Target, a DUF551 domain-containing protein from Enterobacterales: MNWIKCSERMPKHGQRVIIASVSGVTYGYYDDGRHLKKQVGKWYSGNRLLGEEATHWMPLPQPPEE

Starting antibody Fv, with heavy (HC) and light (LC) chains each numbered sequentially: VH: QVQLQQSGPELVKPGASVKMSCKASGYTSIAYSVGWVKQRTGQGLEWIGEIIPFFGRTYYNEKFKDKATLTADKSSNTAYMQLSSLTSEDSAVYFCAREDFATGEPYEYWGQGTTVTVSS VL: DIELTQSPASLSASVGETVTITCRASGNIYGVLAWYQQKQGKSPQLLVYKASNLADGVPSRFSGSGSGTQYSLKINSLQPEDFGSYYCQHFDSNFKSTFGGGTKLEIK

Predicted structure:
Amino acid sequence: MNWIKCSERMPKHGQRVIIASVSGVTYGYYDDGRHLKKQVGKWYSGNRLLGEEATHWMPLPQPPEE
Amino acid sequence: QVQLQQSGPELVKPGASVKMSCKASGYTSIAYSVGWVKQRTGQGLEWIGEIIPFFGRTYYNEKFKDKATLTADKSSNTAYMQLSSLTSEDSAVYFCAREDFATGEPYEYWGQGTTVTVSS
Amino acid sequence: DIELTQSPASLSASVGETVTITCRASGNIYGVLAWYQQKQGKSPQLLVYKASNLADGVPSRFSGSGSGTQYSLKINSLQPEDFGSYYCQHFDSNFKSTFGGGTKLEIK
């Protein structure tokens, strides 16, 4: 598993990924704020607005082939 | 289409424990959680807690942290809740519900409920 | 922790009426609010998520709105199948959740 630093490259808007933050590892996605006057991004896990920034992310594993 | 099948009703004595199950079928994603909800007859919904099986992470309502234990078996797509030291206050219907993190919809799939009756 | 207060606790209405149910949060929840319908003896069903998004298969007579601490579920032109109980729910940033106390919608 190879972590990608958010400081180097962010995931695409709405891309579902695994994220790491100071609170641990979970599923997440980044909303880049494209619908806002001042474009300020936020991290979500499912429908939860996270209270901290992700520091790293990785793509979700692909499902097994059938 | 995900379907959640819960284990059958339980009639138990005070002080006992019960373990109920919630089995998913029609599963299409690994990125999910299973939440558990209590409802006493004629009353509202109470959130008990949630498990994210892939990470083995559990989260509890403080009210239930000494009452409920959440576990899961990823290979069988089955989540479990154990209730301990049962009293009459634990008589209720217990639902499982599933969130798929890919959709961002909260509890979009619900089990049919497991009725627990605690009687002397 | 966030507390959710629903009002009214119960409501009587006739088929064809429009009703509004409210959910007040004890602090800002930033639109992270869901609405569920539960018919007597059945499991809850998701209606609305993130305050205003209609879940798949939910009739357009249902709508959600609100921001900050004040949220509402509106049901236009009530149908017989709309009678039952309604609950709001919030998921917080610590992966904990809470439900409102519920609103029972009864036929007049």
């Amino acid at each position: 598993m190879n972590w990608i630093k958010c400081s180097e490259r962010m995931p695409k808007h709405g891309q579902r990924v695994i994220i790491a933050s100071v609170s641990g590892v979970t599923y997440g996605y980044y909303d880049d704020g494209r619908h806002l006057k001042k474009q300020v991004g936020k991290w979500y896990s499912g429908n939860r607005l996270l209270g901290e920034e992700a520091t790293h992310w990785m793509p979700l594993p692909q499902p097994p082939e059938e | 289409q995900v379907q959640l099948q819960q284990s059958g009703p339980e009639l138990v004595k005070p002080g006992a424990s019960v373990k109920m199950s919630c089995k998913a079928s029609g599963y299409t994603s690994i990125a999910y959680s299973v939440g558990w909800v209590k409802q006493r007859t004629g009353q509202g919904l109470e959130w008990i807690g949630e498990i994210i099986p892939f990470f083995g992470r559990t989260y509890y309502n403080e009210k239930f942290k000494d009452k409920a234990t959440l576990t899961a078996d990823k290979s069988s797509n089955t989540a479990y809740m154990q209730l301990s030291s049962l009293t009459s206050e634990d008589s209720a219907v217990y639902f499982c519900a599933r969130e798929d993190f890919a959709t961002g919809e909260p509890y979009e799939y619900w089990g049919q409920g497991t009725t627990v009756t605690v009687s002397s | 922790d966030i507390e959710l207060t629903q009002s009214p606790a119960s409501l009587s209405a006739s088929v064809g009426e429009t009703v509004t149910i409210t959910c007040r949060a004890s602090g800002n929840i930033y639109g992270v609010l869901a609405w569920y319908q539960q018919k007597q003896g059945k499991s809850p069903q998701l209606l609305v998520y993130k305050a205003s998004n209609l879940a798949d298969g939910v009739p357009s007579r249902f709508s959600g709105s609100g921001s900050g601490t004040q949220y509402s579920l509106k049901i236009n032109s009530l149908q017989p199948e709309d009678f039952g109980s309604y609950y709001c729910q919030h998921f917080d940033s610590n992966f904990k959740s809470t439900f409102g106390g519920g609103t029972k919608l009864e036929i007049k």

All structures and binding effects here are computed, not measured, and may be mistaken.

## Design 1

What does HC R57N, in CDR-H2, do to the starting design, our first reference?

Prediction: Predicted affinity is about unchanged. The arginine rests against target V25 and hydrogen-bonds to its backbone, whereas the asparagine only grazes it, so these contacts seem dispensable. The reference stays.

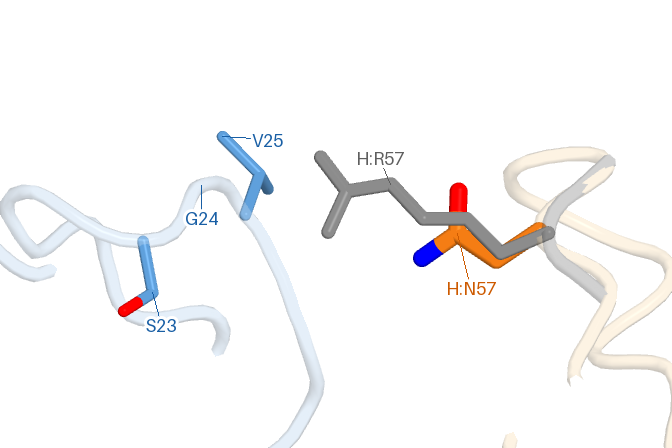
HC R57N is shown with the old side chain in gray, the new in orange, and target S23, G24 and V25 in blue. Each close-up shows one of several predicted models, with close polar atoms joined by dashes; the discussion ignores those that don't recur across predictions.

## Design 2

How does LC F95L, in CDR-L3, fare?

Prediction: It brings a predicted loss and is dropped. The phenylalanine lies against target T26, S45, R48 and L50. A smaller leucine may not span that patch, though the complex is too uncertain to show its contacts.

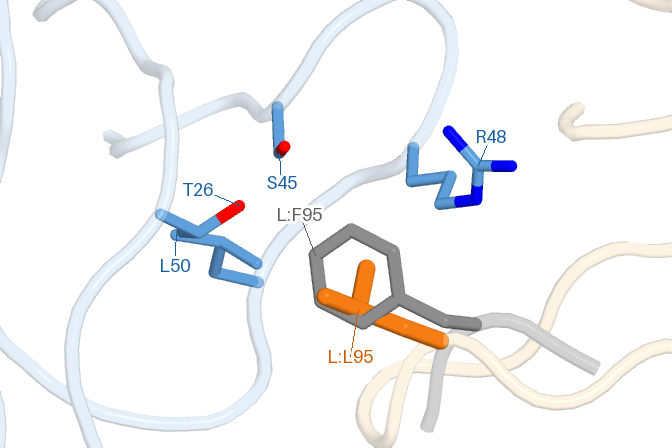
LC F95L is shown with target T26, S45, R48 and L50.

## Design 3

What follows from pairing LC F91Y and F95M in CDR-L3?

Prediction: Predicted affinity decreases sharply, and neither is kept. In the reference, both phenylalanines touch target R48. Adding a hydroxyl to one ring or replacing the other with a flexible chain could disturb that fit, but no reliable binding geometry emerges.

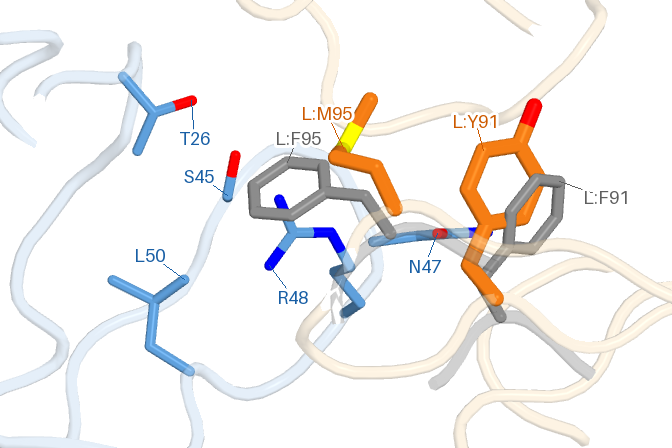
LC F91Y and F95M appear with target T26, S45, N47, R48 and L50.

## Design 4

What if HC R57N is combined with LC F91M?

Prediction: The pair gives a predicted gain and becomes the reference. This time HC N57 hydrogen-bonds to the target V25 backbone, while LC M91 contacts target R48 as the phenylalanine does. Since HC R57N alone is neutral, the methionine or the combination probably matters, perhaps because a flexible side chain settles better against the target arginine.

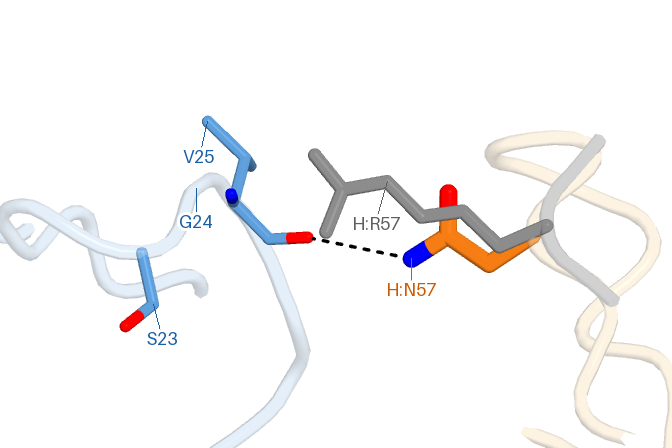
HC R57N appears with target S23, G24 and V25.

## Design 5

How do HC T103H and G104W in CDR-H3 perform with the framework mutation LC Y49R?

Prediction: A large predicted loss leaves the reference in place. The original residues only brush the target around R16, G46 and N47, and the mutant cannot be placed with confidence. Tryptophan may be too bulky, or the added positive charge unwelcome, but the effects cannot be separated.

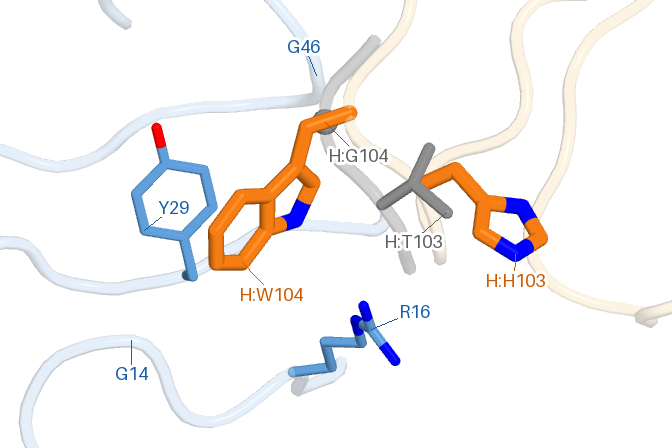
HC T103H and G104W are drawn with target G14, R16, Y29 and G46.

## Design 6

What is the effect of HC N57Y (CDR-H2), HC F101H (CDR-H3) and LC Y30F (CDR-L1)?

Prediction: Predicted affinity decreases greatly, and all are discarded. In the reference, HC N57 bonds to target V25, HC F101 lies against target Y27, S45 and G46, and LC Y30 meets target L49. Polar histidine may replace the phenyl ring poorly, though there is no dependable model to confirm this.

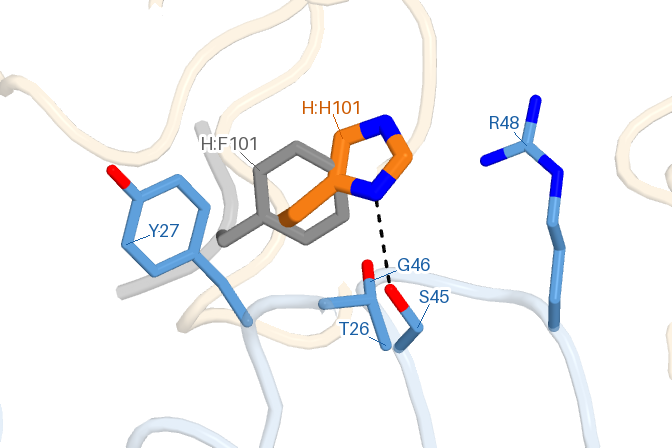
HC F101H is drawn with target T26, Y27, S45, G46 and R48.

## Design 7

What happens with HC I30L and Y32H, in CDR-H1, plus LC F95W?

Prediction: The result is a large predicted loss, so the reference stands. HC I30 makes a backbone hydrogen bond to target Y27 and touches target P61, while HC Y32 has little contact. The new arrangement is uncertain. All three designs replacing LC F95 lose, suggesting that phenylalanine fits particularly well, although the HC mutations may contribute here.

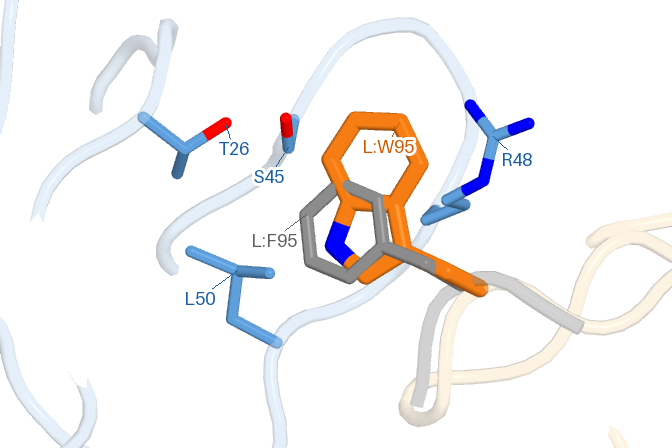
LC F95W is shown with target T26, S45, R48 and L50.

## Design 8

How does HC I30F with LC Y49L compare with the reference?

Prediction: Predicted affinity decreases, and the pair is dropped. HC F30 keeps the backbone bond to target Y27 but trades target P61 for P63 and P64. LC position 49 still only grazes target N47, while neighboring LC K50 loses its packing there. Either shift could be responsible.

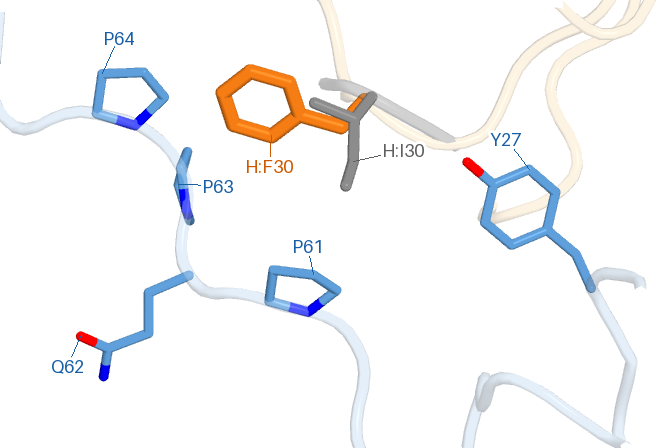
HC I30F is shown with target Y27 and P61 through P64.

## Design 9

What does LC V32L, in CDR-L1, do?

Prediction: Predicted affinity increases, making this the reference. Valine touches target N47, whereas the longer leucine reaches target R48 and L49. HC E99 and the HC G104 backbone also gain hydrogen bonds to target N47, so the extra carbon may help seat this target loop between both chains.

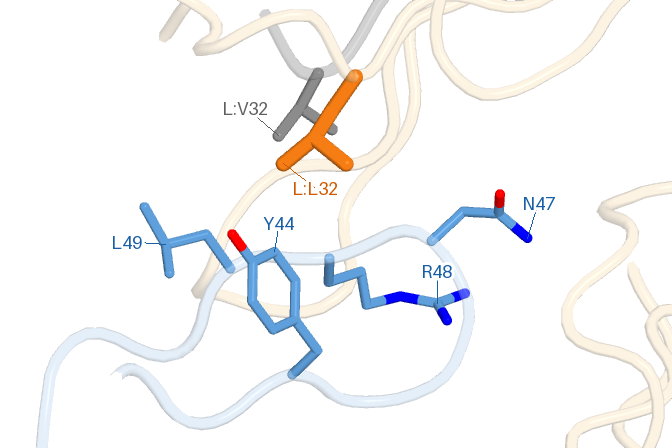
LC V32L appears with target Y44, N47, R48 and L49.

## Design 10

What comes of HC A102L, G104I and E105K together in CDR-H3?

Prediction: They yield a predicted gain and all enter the reference. HC L102 rests against target R16 and bonds to it through the backbone, where the reference alanine hardly touches. HC I104 keeps glycine's backbone bond to target N47 and adds packing against target R16, Y29 and G46. HC K105 adds another backbone bond to target N47.

LC K50 also loses a potentially repulsive approach to target R16, along with its packing against target N47. Better filling of the interface plausibly helps, but no single mutation can be credited.

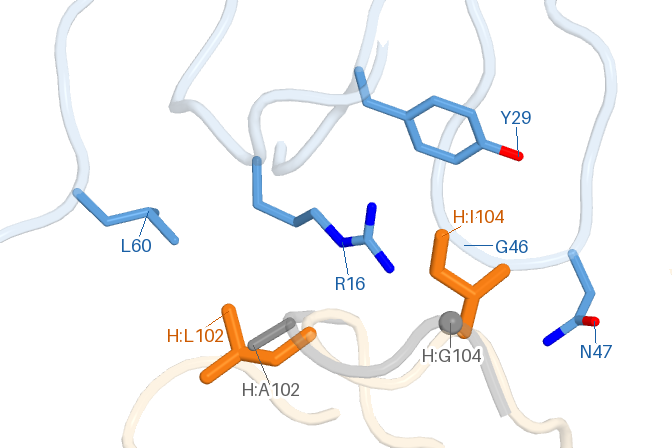
HC A102L and G104I appear with target R16, Y29, G46, N47 and L60.

## Design 11

How does LC Y30D, in CDR-L1, fare?

Prediction: Predicted affinity holds roughly level, and the reference is retained. Tyrosine leans on target L49, which the short, charged aspartate scarcely reaches. That contact apparently contributes little.

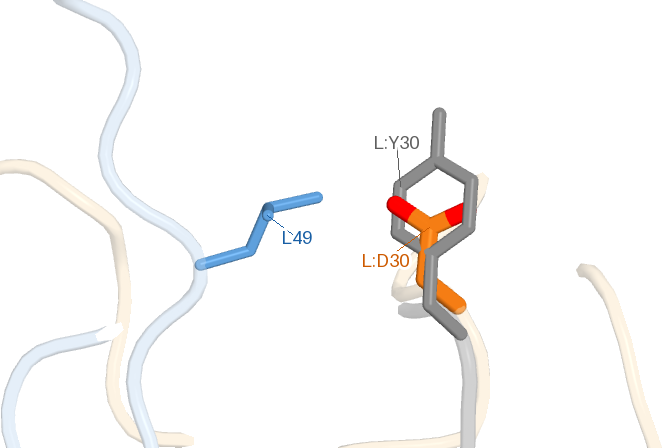
LC Y30D is drawn with target L49.

## Design 12

What if HC Y32F accompanies LC L32M?

Prediction: There is little predicted change, and neither is adopted. HC position 32 skims target Y27 with or without its hydroxyl. LC M32 keeps contact with target R48 and exchanges target L49 for Y44, possibly an even trade.

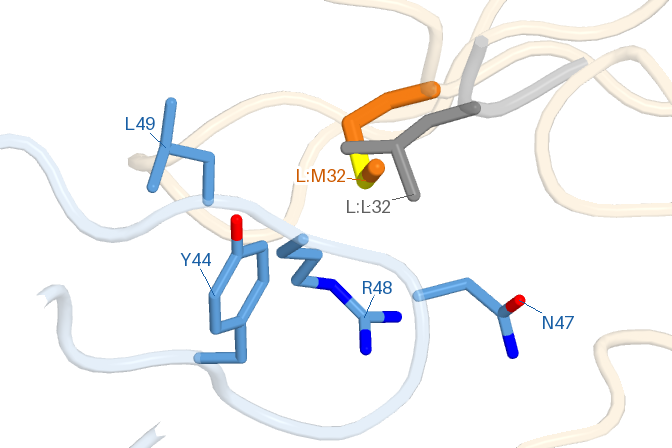
LC L32M is drawn with target Y44, N47, R48 and L49.

## Design 13

What is the effect of HC F55W, in CDR-H2?

Prediction: A predicted loss keeps phenylalanine in the reference. Its ring covers target I18, V25, T26 and Y27. Tryptophan gives up target T26, and adjacent HC F54 loses target Y27, suggesting that the larger ring disturbs the fit against these strands.

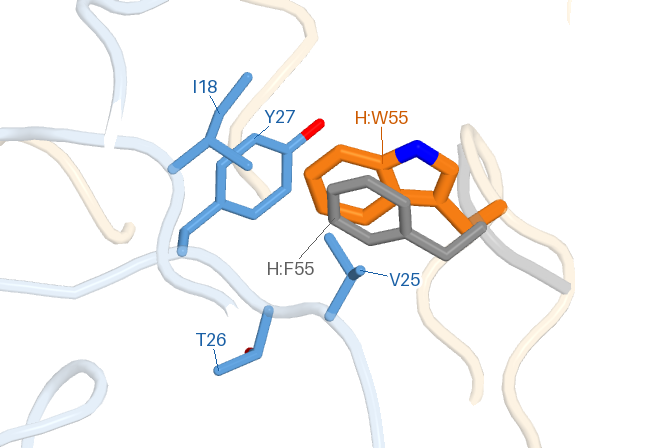
HC F55W is shown with target I18, V25, T26 and Y27.

## Design 14

What follows from HC E99S and F101N in CDR-H3?

Prediction: Predicted affinity decreases steeply, and both are rejected. HC E99 forms a salt bridge with target R48 and hydrogen bonds with target N47. Serine lacks its charge and reach, and asparagine lacks the ring that HC F101 sets against target Y27. Either could matter, but the mutant has no trustworthy bound structure.

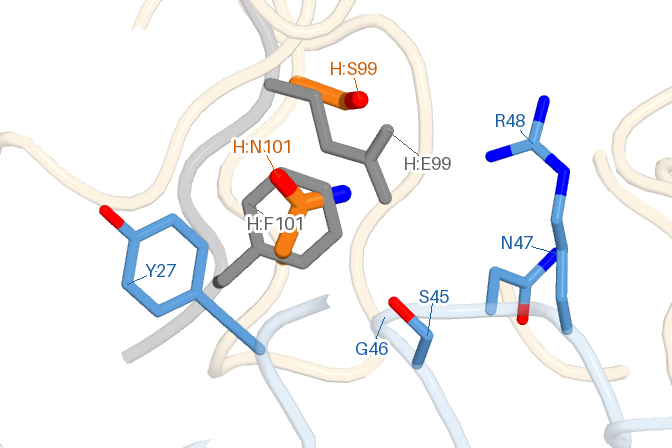
HC E99S and F101N are shown with target Y27 and S45 through R48.

## Design 15

How do HC A31W, N57F and F101M, one in each heavy-chain CDR, perform?

Prediction: The predicted loss is large, and none is kept. HC W31 extends alanine's contact with target Y27 to target I18, L60 and P61. HC F57 loses the hydrogen bond to target V25. HC M101 retains target Y27 but swaps packing against target S45 and G46 for a backbone bond to the latter.

HC Y32 and L102 gain contacts with target Y27, while HC F54, F55 and E99 each lose an interaction. The new contacts seem not to compensate for those displaced.

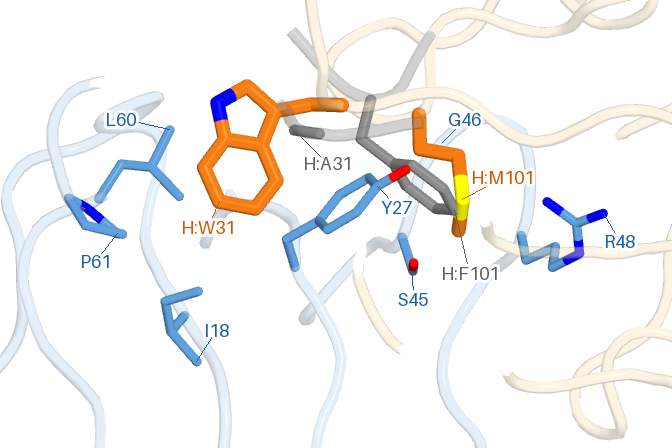
HC A31W and F101M appear with target I18, Y27, S45, G46, R48, L60 and P61.

## Design 16

What happens with HC F101H and I104P in CDR-H3?

Prediction: Predicted affinity decreases greatly, so the reference stays. Histidine keeps target Y27 and replaces packing against target S45 and G46 with hydrogen bonds. Proline, which has no backbone NH, loses isoleucine's packing and its bond to target N47. HC E99 and K105 also lose their bonds to that residue, although HC L102 gains contact with target G28 and L60. Proline may distort the loop, but the histidine could be costly too.

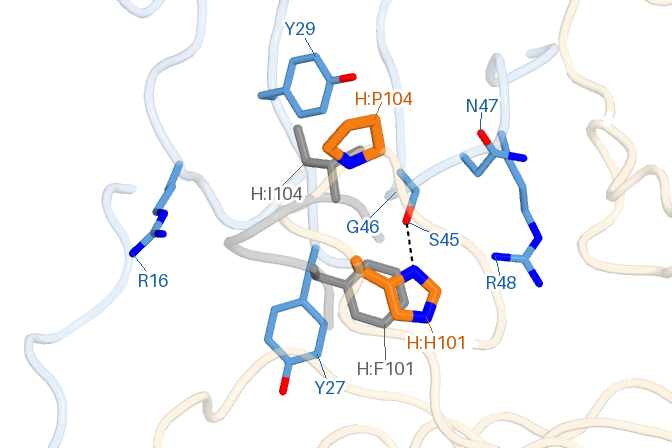
HC F101H and I104P appear with target R16, Y27, Y29 and S45 through R48.

## What the predictions favor

Design 10 is the best overall, with a large predicted gain over the start and a moderately confident interface. It carries HC R57N, A102L, G104I and E105K with LC V32L and F91M.

Final sequence: VH: QVQLQQSGPELVKPGASVKMSCKASGYTSIAYSVGWVKQRTGQGLEWIGEIIPFFGNTYYNEKFKDKATLTADKSSNTAYMQLSSLTSEDSAVYFCAREDFLTIKPYEYWGQGTTVTVSS VL: DIELTQSPASLSASVGETVTITCRASGNIYGLLAWYQQKQGKSPQLLVYKASNLADGVPSRFSGSGSGTQYSLKINSLQPEDFGSYYCQHMDSNFKSTFGGGTKLEIK

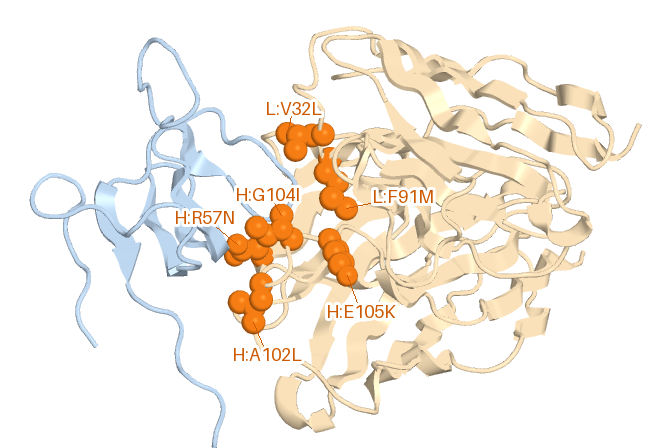
The final complex shows the target in pale blue and the binder in pale orange, with side chains that differ from the start as orange spheres.

The predictions favor a binder that surrounds the target loop from S45 to L50. Acidic HC E50 and E99 pair with target R48, while HC E99 and the CDR-H3 backbone hydrogen-bond to target N47. Medium-sized hydrophobic side chains suit the surroundings: leucine or methionine at LC 32, methionine at LC 91, and, tested only together with HC K105, leucine at HC 102 and isoleucine at HC 104. Phenylalanine is favored at HC 55, HC 101 and LC 95, covering the target strand from V25 to Y27 and the nearby loop. HC 57 accepts arginine or asparagine, and LC 30 tyrosine or aspartate.

The predictions disfavor enlarging HC F55 to tryptophan or shrinking LC F95 to leucine. On evidence from combined mutations only, they also argue against replacing HC F101, removing the charge of HC E99, or putting tryptophan or proline at HC 104.